The target is immunity protein Imm1 from Lentzea.

Target sequence: MTYTLDVWYHRADDTSGQDDPVAITSSAELEDLLTYVLSHPQPHPPRIVVRERPAAGPHHGPDTLIKLAVAPLEQVGALLFLGPESWAPTTDGDTSTGVYATRAETPVPGAPTLYVDNDTKTPFPAHAALPIPHVLAALEEFRQTGERPTCVDWQESQVS

Starting nanobody (VHH), numbered sequentially along the chain: DVQLVESGGGLVQPGGSLRLSCVASGFTFSDAIMGWVRQAPGKGLEWVSDIGDEGDIHYADSVKGRFAISRDNAKNTLYLQMNRLKPEDTAVYYCARHSERFSYLGFLADGIAGQGTQVTVSS

Backbone model:
Amino acid sequence: MTYTLDVWYHRADDTSGQDDPVAITSSAELEDLLTYVLSHPQPHPPRIVVRERPAAGPHHGPDTLIKLAVAPLEQVGALLFLGPESWAPTTDGDTSTGVYATRAETPVPGAPTLYVDNDTKTPFPAHAALPIPHVLAALEEFRQTGERPTCVDWQESQVS
Amino acid sequence: DVQLVESGGGLVQPGGSLRLSCVASGFTFSDAIMGWVRQAPGKGLEWVSDIGDEGDIHYADSVKGRFAISRDNAKNTLYLQMNRLKPEDTAVYYCARHSERFSYLGFLADGIAGQGTQVTVSS
Repeated sequence: MTYTLDVWYHRADDTSGQDDPVAITSSAELEDLLTYVLSHPQPHPPRIVVRERPAAGPHHGPDTLIKLAVAPLEQVGALLFLGPESWAPTTDGDTSTGVYATRAETPVPGAPTLYVDNDTKTPFPAHAALPIPHVLAALEEFRQTGERPTCVDWQESQVS
Repeated sequence: DVQLVESGGGLVQPGGSLRLSCVASGFTFSDAIMGWVRQAPGKGLEWVSDIGDEGDIHYADSVKGRFAISRDNAKNTLYLQMNRLKPEDTAVYYCARHSERFSYLGFLADGIAGQGTQVTVSS
């Protein structure tokens, strides 16, 4: 079983104001998304949610989110994952959110600092950058399971 | 560049009060949805309260009736009045700007720009 990813990202030909996400329902579409992001500078990191996950929190919004940052010249990327502290089915009362970044077992040589947000200049933690094929595999697992990918390692991301 | 500077934390006894402030710069404060997020020791981030650009206010159930959020757009400042504090309110409190497309995750998803202010409630 697979899920629908809704993705907000900058597209050069978009005149709509970018309020609506682009739906990703196949491996081919996900590869196309990543190829596009690697070839077209993103003023803000793309944001990715699973459409079919339940609403959560006081505003009944998405209960999970991935942000994607890439460095095209070095062919690396990093993911930030926000979601419930427990990955078992949650109760209505759980309001704690975990924030995690990808973690490379071996730092990628020459990887630049990647940023979670270009306005606040919040950096990803050290060793967050992964080779692009690993980023793609993680995003594909997210589409397949609707849960934090297990095919890559994660570290807690500092708030400040 | 966006800057958020929190202050007003401290050590207080149960039942006490504190008022947190957050001075913002680098964006049009009056257009932003602003909020408070906290992190207790060993726990994840917890949304506390937000206030919209038109004055709409929301609170987490755990603080409703005890905390009051407000803003002063002329001073680019967000406030959190905390009354009847409990040991469970012990945390670092962060001021955050909302990402418009995501509910409480929007306060977390853009990263927390400030250092936070420590609130410790103990006898």

All structures and changes in binding described here were computed, and none was measured.

## Variant 1: F102I/S103R

F102I/S103R came out behind the starting design in the prediction. Binder F102 had rested against target W8, R47, P62 and L65, and binder S103 against target H59. The variant could not be placed reliably, so its contacts are unknown. A branched isoleucine may have fitted the patch poorly, or arginine may have crowded the H59 loop. The start remained the working design.

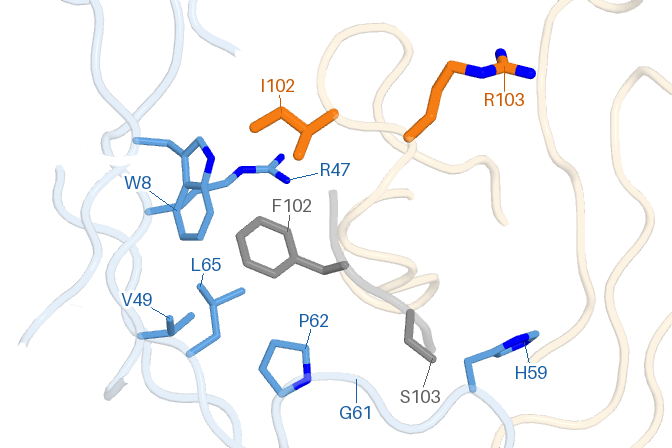
F102I/S103R laid onto the earlier pose near target W8, R47, H59 and L65, with old side chains gray, new ones orange and target residues blue. Dashes in these pictures mark polar contacts in a single prediction; the text counts only contacts that most of the models share.

## Variant 2: H58S/D110R

Predicted affinity was far lower with H58S/D110R. Binder H58 had only grazed target H59, whereas binder D110 had formed salt bridges with target R47 and K67. No dependable pose emerged. Facing those two basic residues with another positive charge is the likelier problem, even though it would remove the like-charge pairing with target D117.

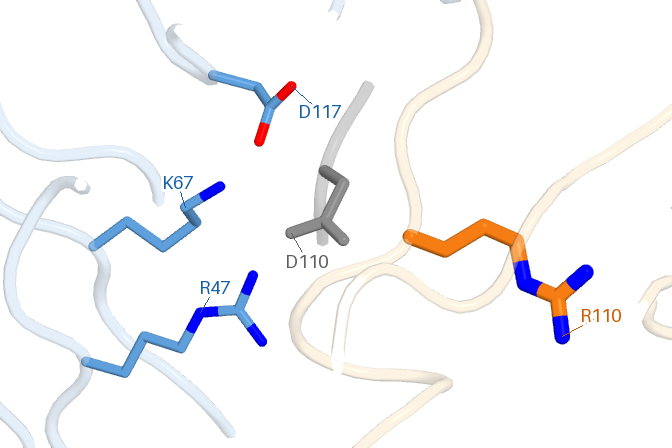
D110R superimposed on the earlier pose, beside target R47, K67 and D117.

## Variant 3: Y104F/L105E

Y104F/L105E was predicted to impair binding severely. Binder L105 had lain against target P62, D63 and T64, while binder Y104 had made only glancing contacts. The new arrangement was uncertain, but glutamate would put a negative charge beside target D63. Loss of the tyrosine hydroxyl may also have contributed.

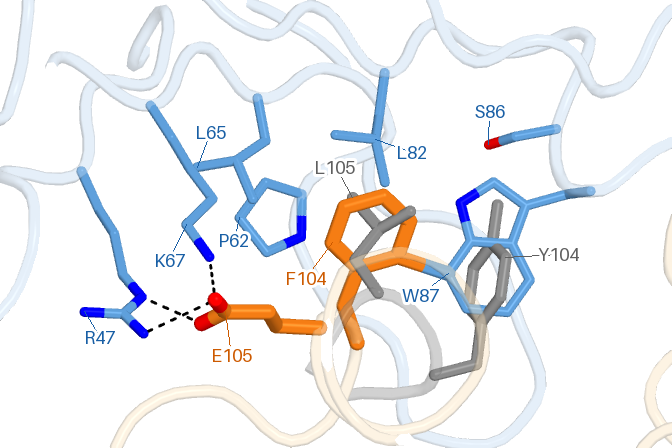
Y104F/L105E with target R47, P62, L65, K67 and L82.

## Variant 4: H58Y/L108W

With H58Y/L108W, the modelled interaction got much weaker. Binder L108 had packed against target T97, and binder H58 had brushed target H59. Both substitutions added bulk, and tryptophan in particular may have been too large, though there was no trustworthy structure to confirm this.

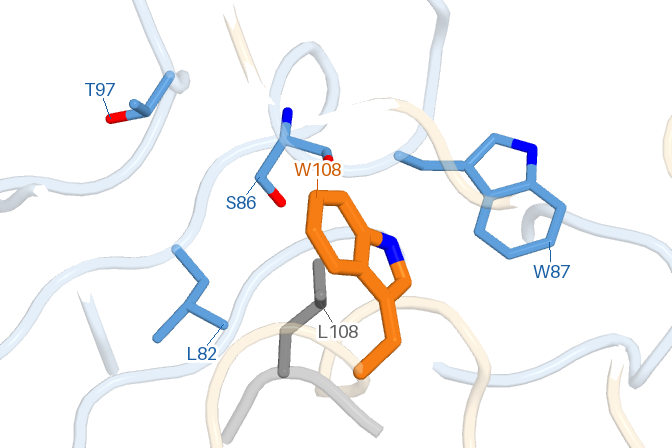
L108W with target L82, S86, W87 and T97.

## Variant 5: L108K/G111A

L108K/G111A fell far behind in the prediction, and its placement on the target was unresolved. Lysine brought a charge to where leucine had offered target T97 a nonpolar surface. Binder G111 had no consistent target contact, but alanine there could have restricted the shape of the binding loop.

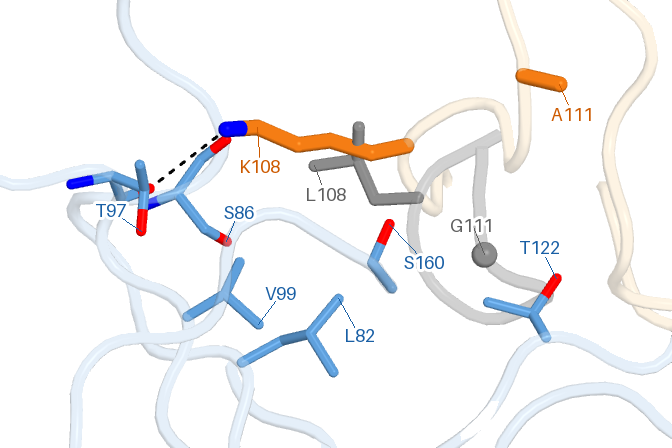
L108K/G111A with target L82, T97, V99 and S160.

## Variant 6: S103Y/L108G

S103Y/L108G lowered predicted affinity sharply. It put a large ring in place of the serine next to target H59 and removed the side chain that had met target T97. Crowding at one site and a gap at the other are both plausible, but no convincing pose was found.

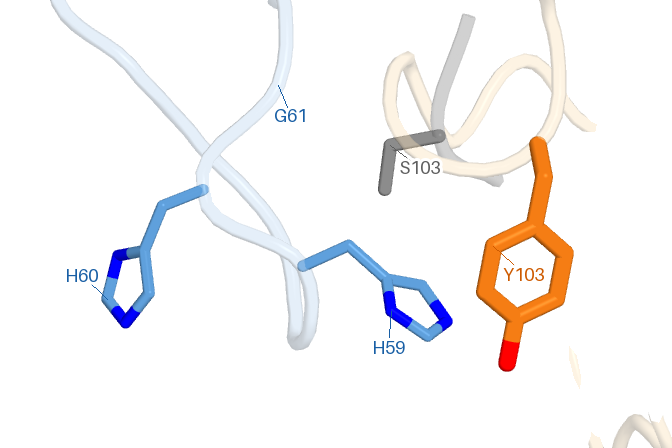
S103Y laid onto the earlier pose, next to target H59, H60 and G61.

## Variant 7: E100R/S103G

E100R/S103G came out far ahead in the prediction and became the working design. Binder position 100 had no steady target contact as either glutamate or arginine. Binder G103 only skimmed target H59 and G61, where serine had packed against H59.

The gains appeared next door: binder Y104 now packed against target T95 and hydrogen-bonded to target T97, which binder L105 also reached. Glycine allows backbone angles that other residues disfavor, so it may have let the loop settle differently. An effect of the charge reversal at position 100 cannot be excluded.

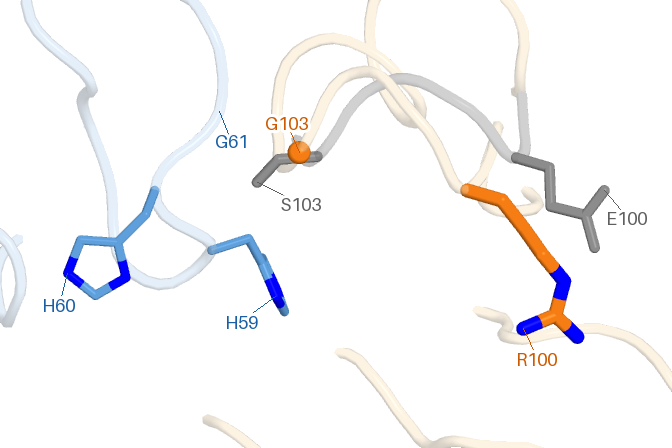
E100R/S103G with target H59, H60 and G61.

## Variant 8: D50E/A109G

The modelled interaction was weaker with D50E/A109G than with the new working design. Binder E50 kept the hydrogen bond to target H59, while its packing moved from H59 to target P58. Binder G109 lost alanine's backbone hydrogen bond to target K67, only brushing that residue and target L82. Binder Y104 also came away from target T95. Here, glycine's flexibility may have loosened a useful backbone arrangement.

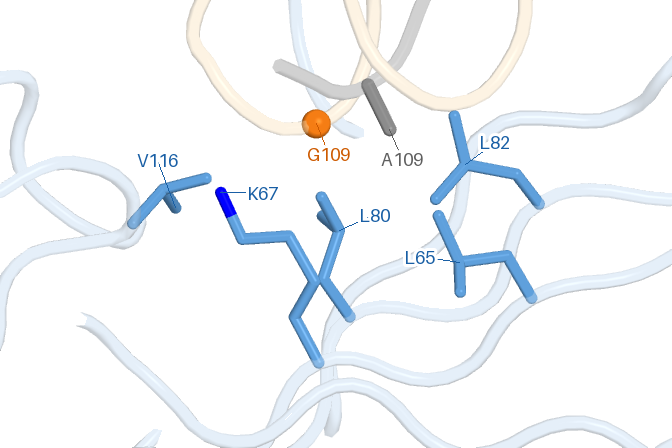
A109G with target L65, K67, L80 and L82.

## Variant 9: L105V/A109Q

L105V/A109Q was predicted to impair binding. The shorter valine retained target D63, T64 and L82 but no longer reached T97. Glutamine lay against target L80 and L82, without the backbone hydrogen bond to K67. Binder D110 gained packing with target R47, but binder F102 lost target P62 and binder Y104 lost target T95. The new contacts apparently did not make up for those lost.

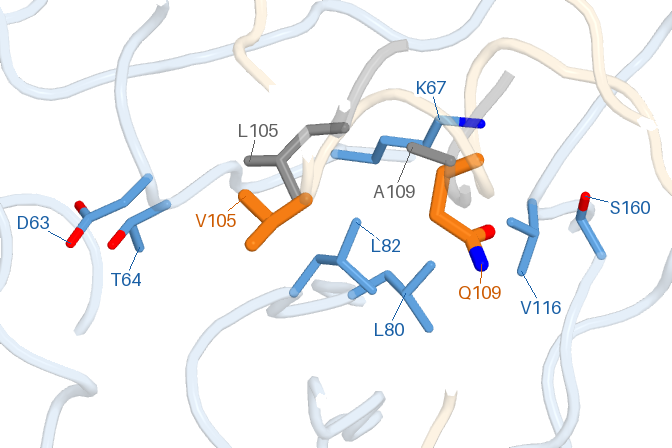
L105V/A109Q among target D63, T64, K67, L80 and L82.

## Variant 10: F102L/L108I

Predicted affinity was higher with F102L/L108I, and both substitutions joined E100R/S103G in the working design. Binder L102 kept target W8 and L65 but gave up R47, V49 and P62. Binder I108 kept target T97 and gave up L82.

Elsewhere, binder I112 gained a backbone hydrogen bond to target S160, binder Y104 and L105 lost their contacts with target T97, and binder D110 sat close to the like-charged target D117. These changes were mostly losses and do not readily explain the improvement.

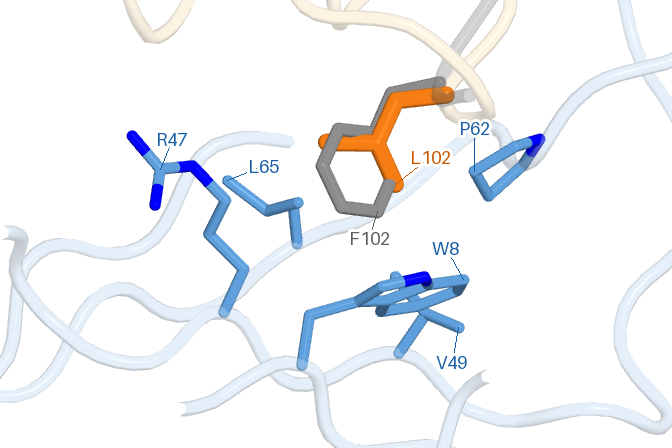
F102L with target W8, R47, V49, P62 and L65.

## Variant 11: Y104I/I112Q

Y104I/I112Q made the modelled interaction much weaker than that of the updated working design. Binder Y104 had packed against target A56 and T95, whereas isoleucine scarcely reached target P58. Binder Q112 lost both the packing and the backbone hydrogen bond with target S160 and merely grazed target D119. The salt bridge from binder D110 to target K67 also disappeared, suggesting that the disturbance spread along the loop.

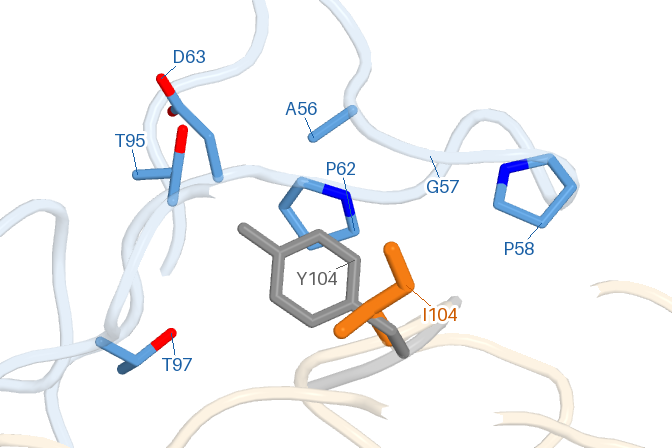
Y104I with target A56, P58 and T95.

## Variant 12: R101F/A109M

R101F/A109M ended up far behind in the prediction. Binder position 101 traded faint contacts with target W8 and D19 for a faint one with target R47. Binder M109 packed against target R47, L65, K67 and L82 but lacked the backbone hydrogen bond to K67. Binder L105 and I112 also picked up target T97 and V159, respectively. The missing bond may have mattered more than all this packing, although the loss of arginine could share the blame.

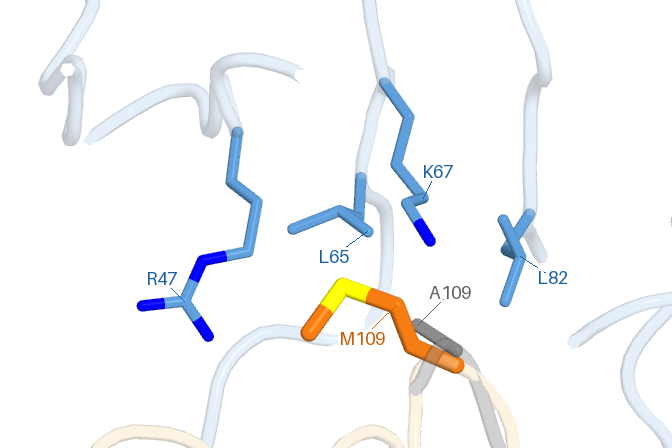
A109M among target R47, L65, K67 and L82.

## Variant 13: Y104R/I112L

A large drop in predicted affinity followed Y104R/I112L, and the complex could not be modelled with confidence. A flexible, charged arginine may be a poor substitute for the ring that lay against target A56 and T95. Leucine also changed the shape of the side chain that had met target S160.

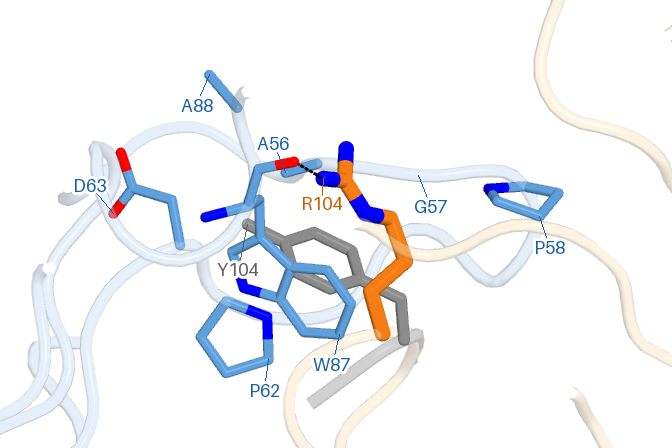
Y104R with target A56, P58, D63 and W87.

## Variant 14: L102H/Y104H

L102H/Y104H left predicted affinity about the same and was not carried forward. Binder H102 kept target W8 and L65 and added P62, while binder H104 preserved the packing against target A56 and T95. Histidine's flat ring seems able to stand in at both sites.

Binder R97 gained a salt bridge with target D119, and binder L105 and I112 gained target T97 and V159, respectively. Perhaps offsetting this, binder H58 lost target P58 and binder I112 lost its hydrogen bond to target S160.

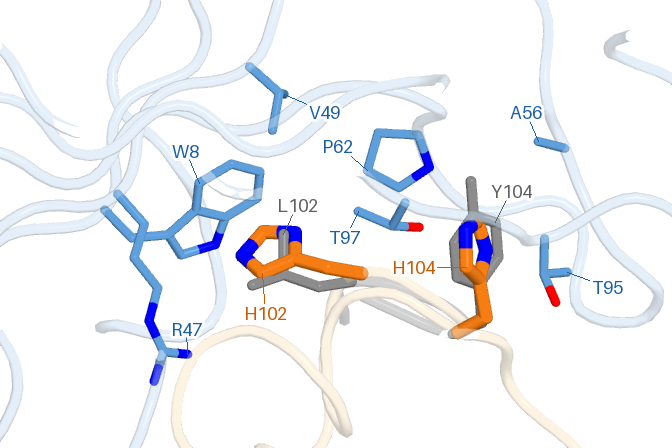
L102H/Y104H with target W8, A56, P62 and T95.

## Variant 15: L105W/I112V

L105W/I112V was predicted to impair binding greatly, and it yielded no reliable pose. Binder L105 had fitted against target D63 and T64, where tryptophan may have lacked room. Valine also shortened the side chain beside target S160, so the cause cannot be assigned to either alone.

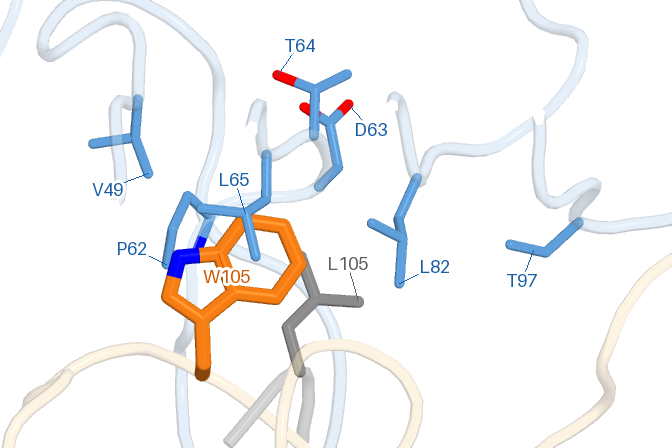
L105W with target P62, D63, T64 and L82.

## Variant 16: R101K/Y104N

With R101K/Y104N, the modelled interaction became far weaker, and the nanobody shifted on the target. Binder K101 packed against target W8 and D19, which arginine had only brushed. Binder N104 met target G57, P58 and W87 instead of A56 and T95. Binder D50 gained packing with target H59, and binder D110 moved away from target D117. Several of these changes look favorable, so losing the ring at 104 and the pose it may have supported is the likelier explanation.

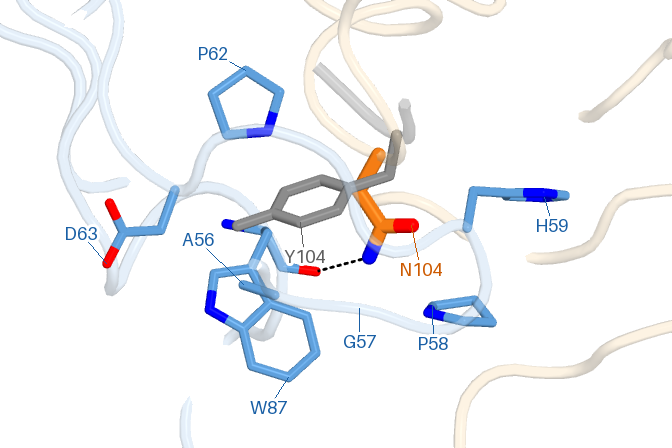
Y104N with target A56, G57, P58 and W87.

## What the predictions favor

The best design overall carried E100R/F102L/S103G/L108I. Its predicted affinity was far higher than that of the start, and its interface was modelled with moderate confidence.

Final sequence: DVQLVESGGGLVQPGGSLRLSCVASGFTFSDAIMGWVRQAPGKGLEWVSDIGDEGDIHYADSVKGRFAISRDNAKNTLYLQMNRLKPEDTAVYYCARHSRRLGYLGFIADGIAGQGTQVTVSS

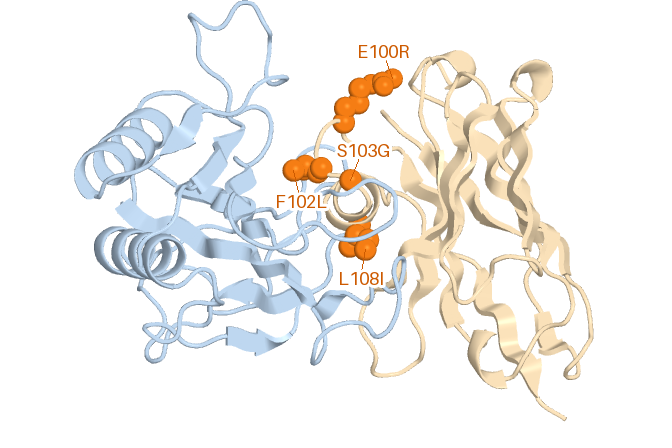
The whole final complex, with the target pale blue, the binder pale orange and side chains that differ from the start as orange spheres.

Because substitutions came in pairs, preferences at single positions are inferences. The predictions favor aspartate at binder position 110, facing target R47 and K67, and alanine at 109, whose backbone bonds to K67. Variants with glycine, glutamine or methionine at 109 all lost that bond and came out behind.

Along the same binder loop, they favor leucine at 102 against target W8 and L65, glycine at 103, and tyrosine at 104 against target A56 and T95, with histidines tolerated together at 102 and 104. Arginine at 100 accompanied the glycine but made no steady contact. Medium-sized aliphatic side chains suit the rest: binder L105 on target D63 and T64, binder I108 on target T97, and binder I112 on target S160. Outside the loop, binder L45 pairs its backbone with target T97, while binder W47, D50 and H58 hold target P58 and H59.

The predictions argue against reversing the binder's charge at 110, adding bulk at 103, removing the ring at 104, or putting a charged residue or tryptophan at 105 or 108. Extra packing alone was a poor guide to predicted affinity.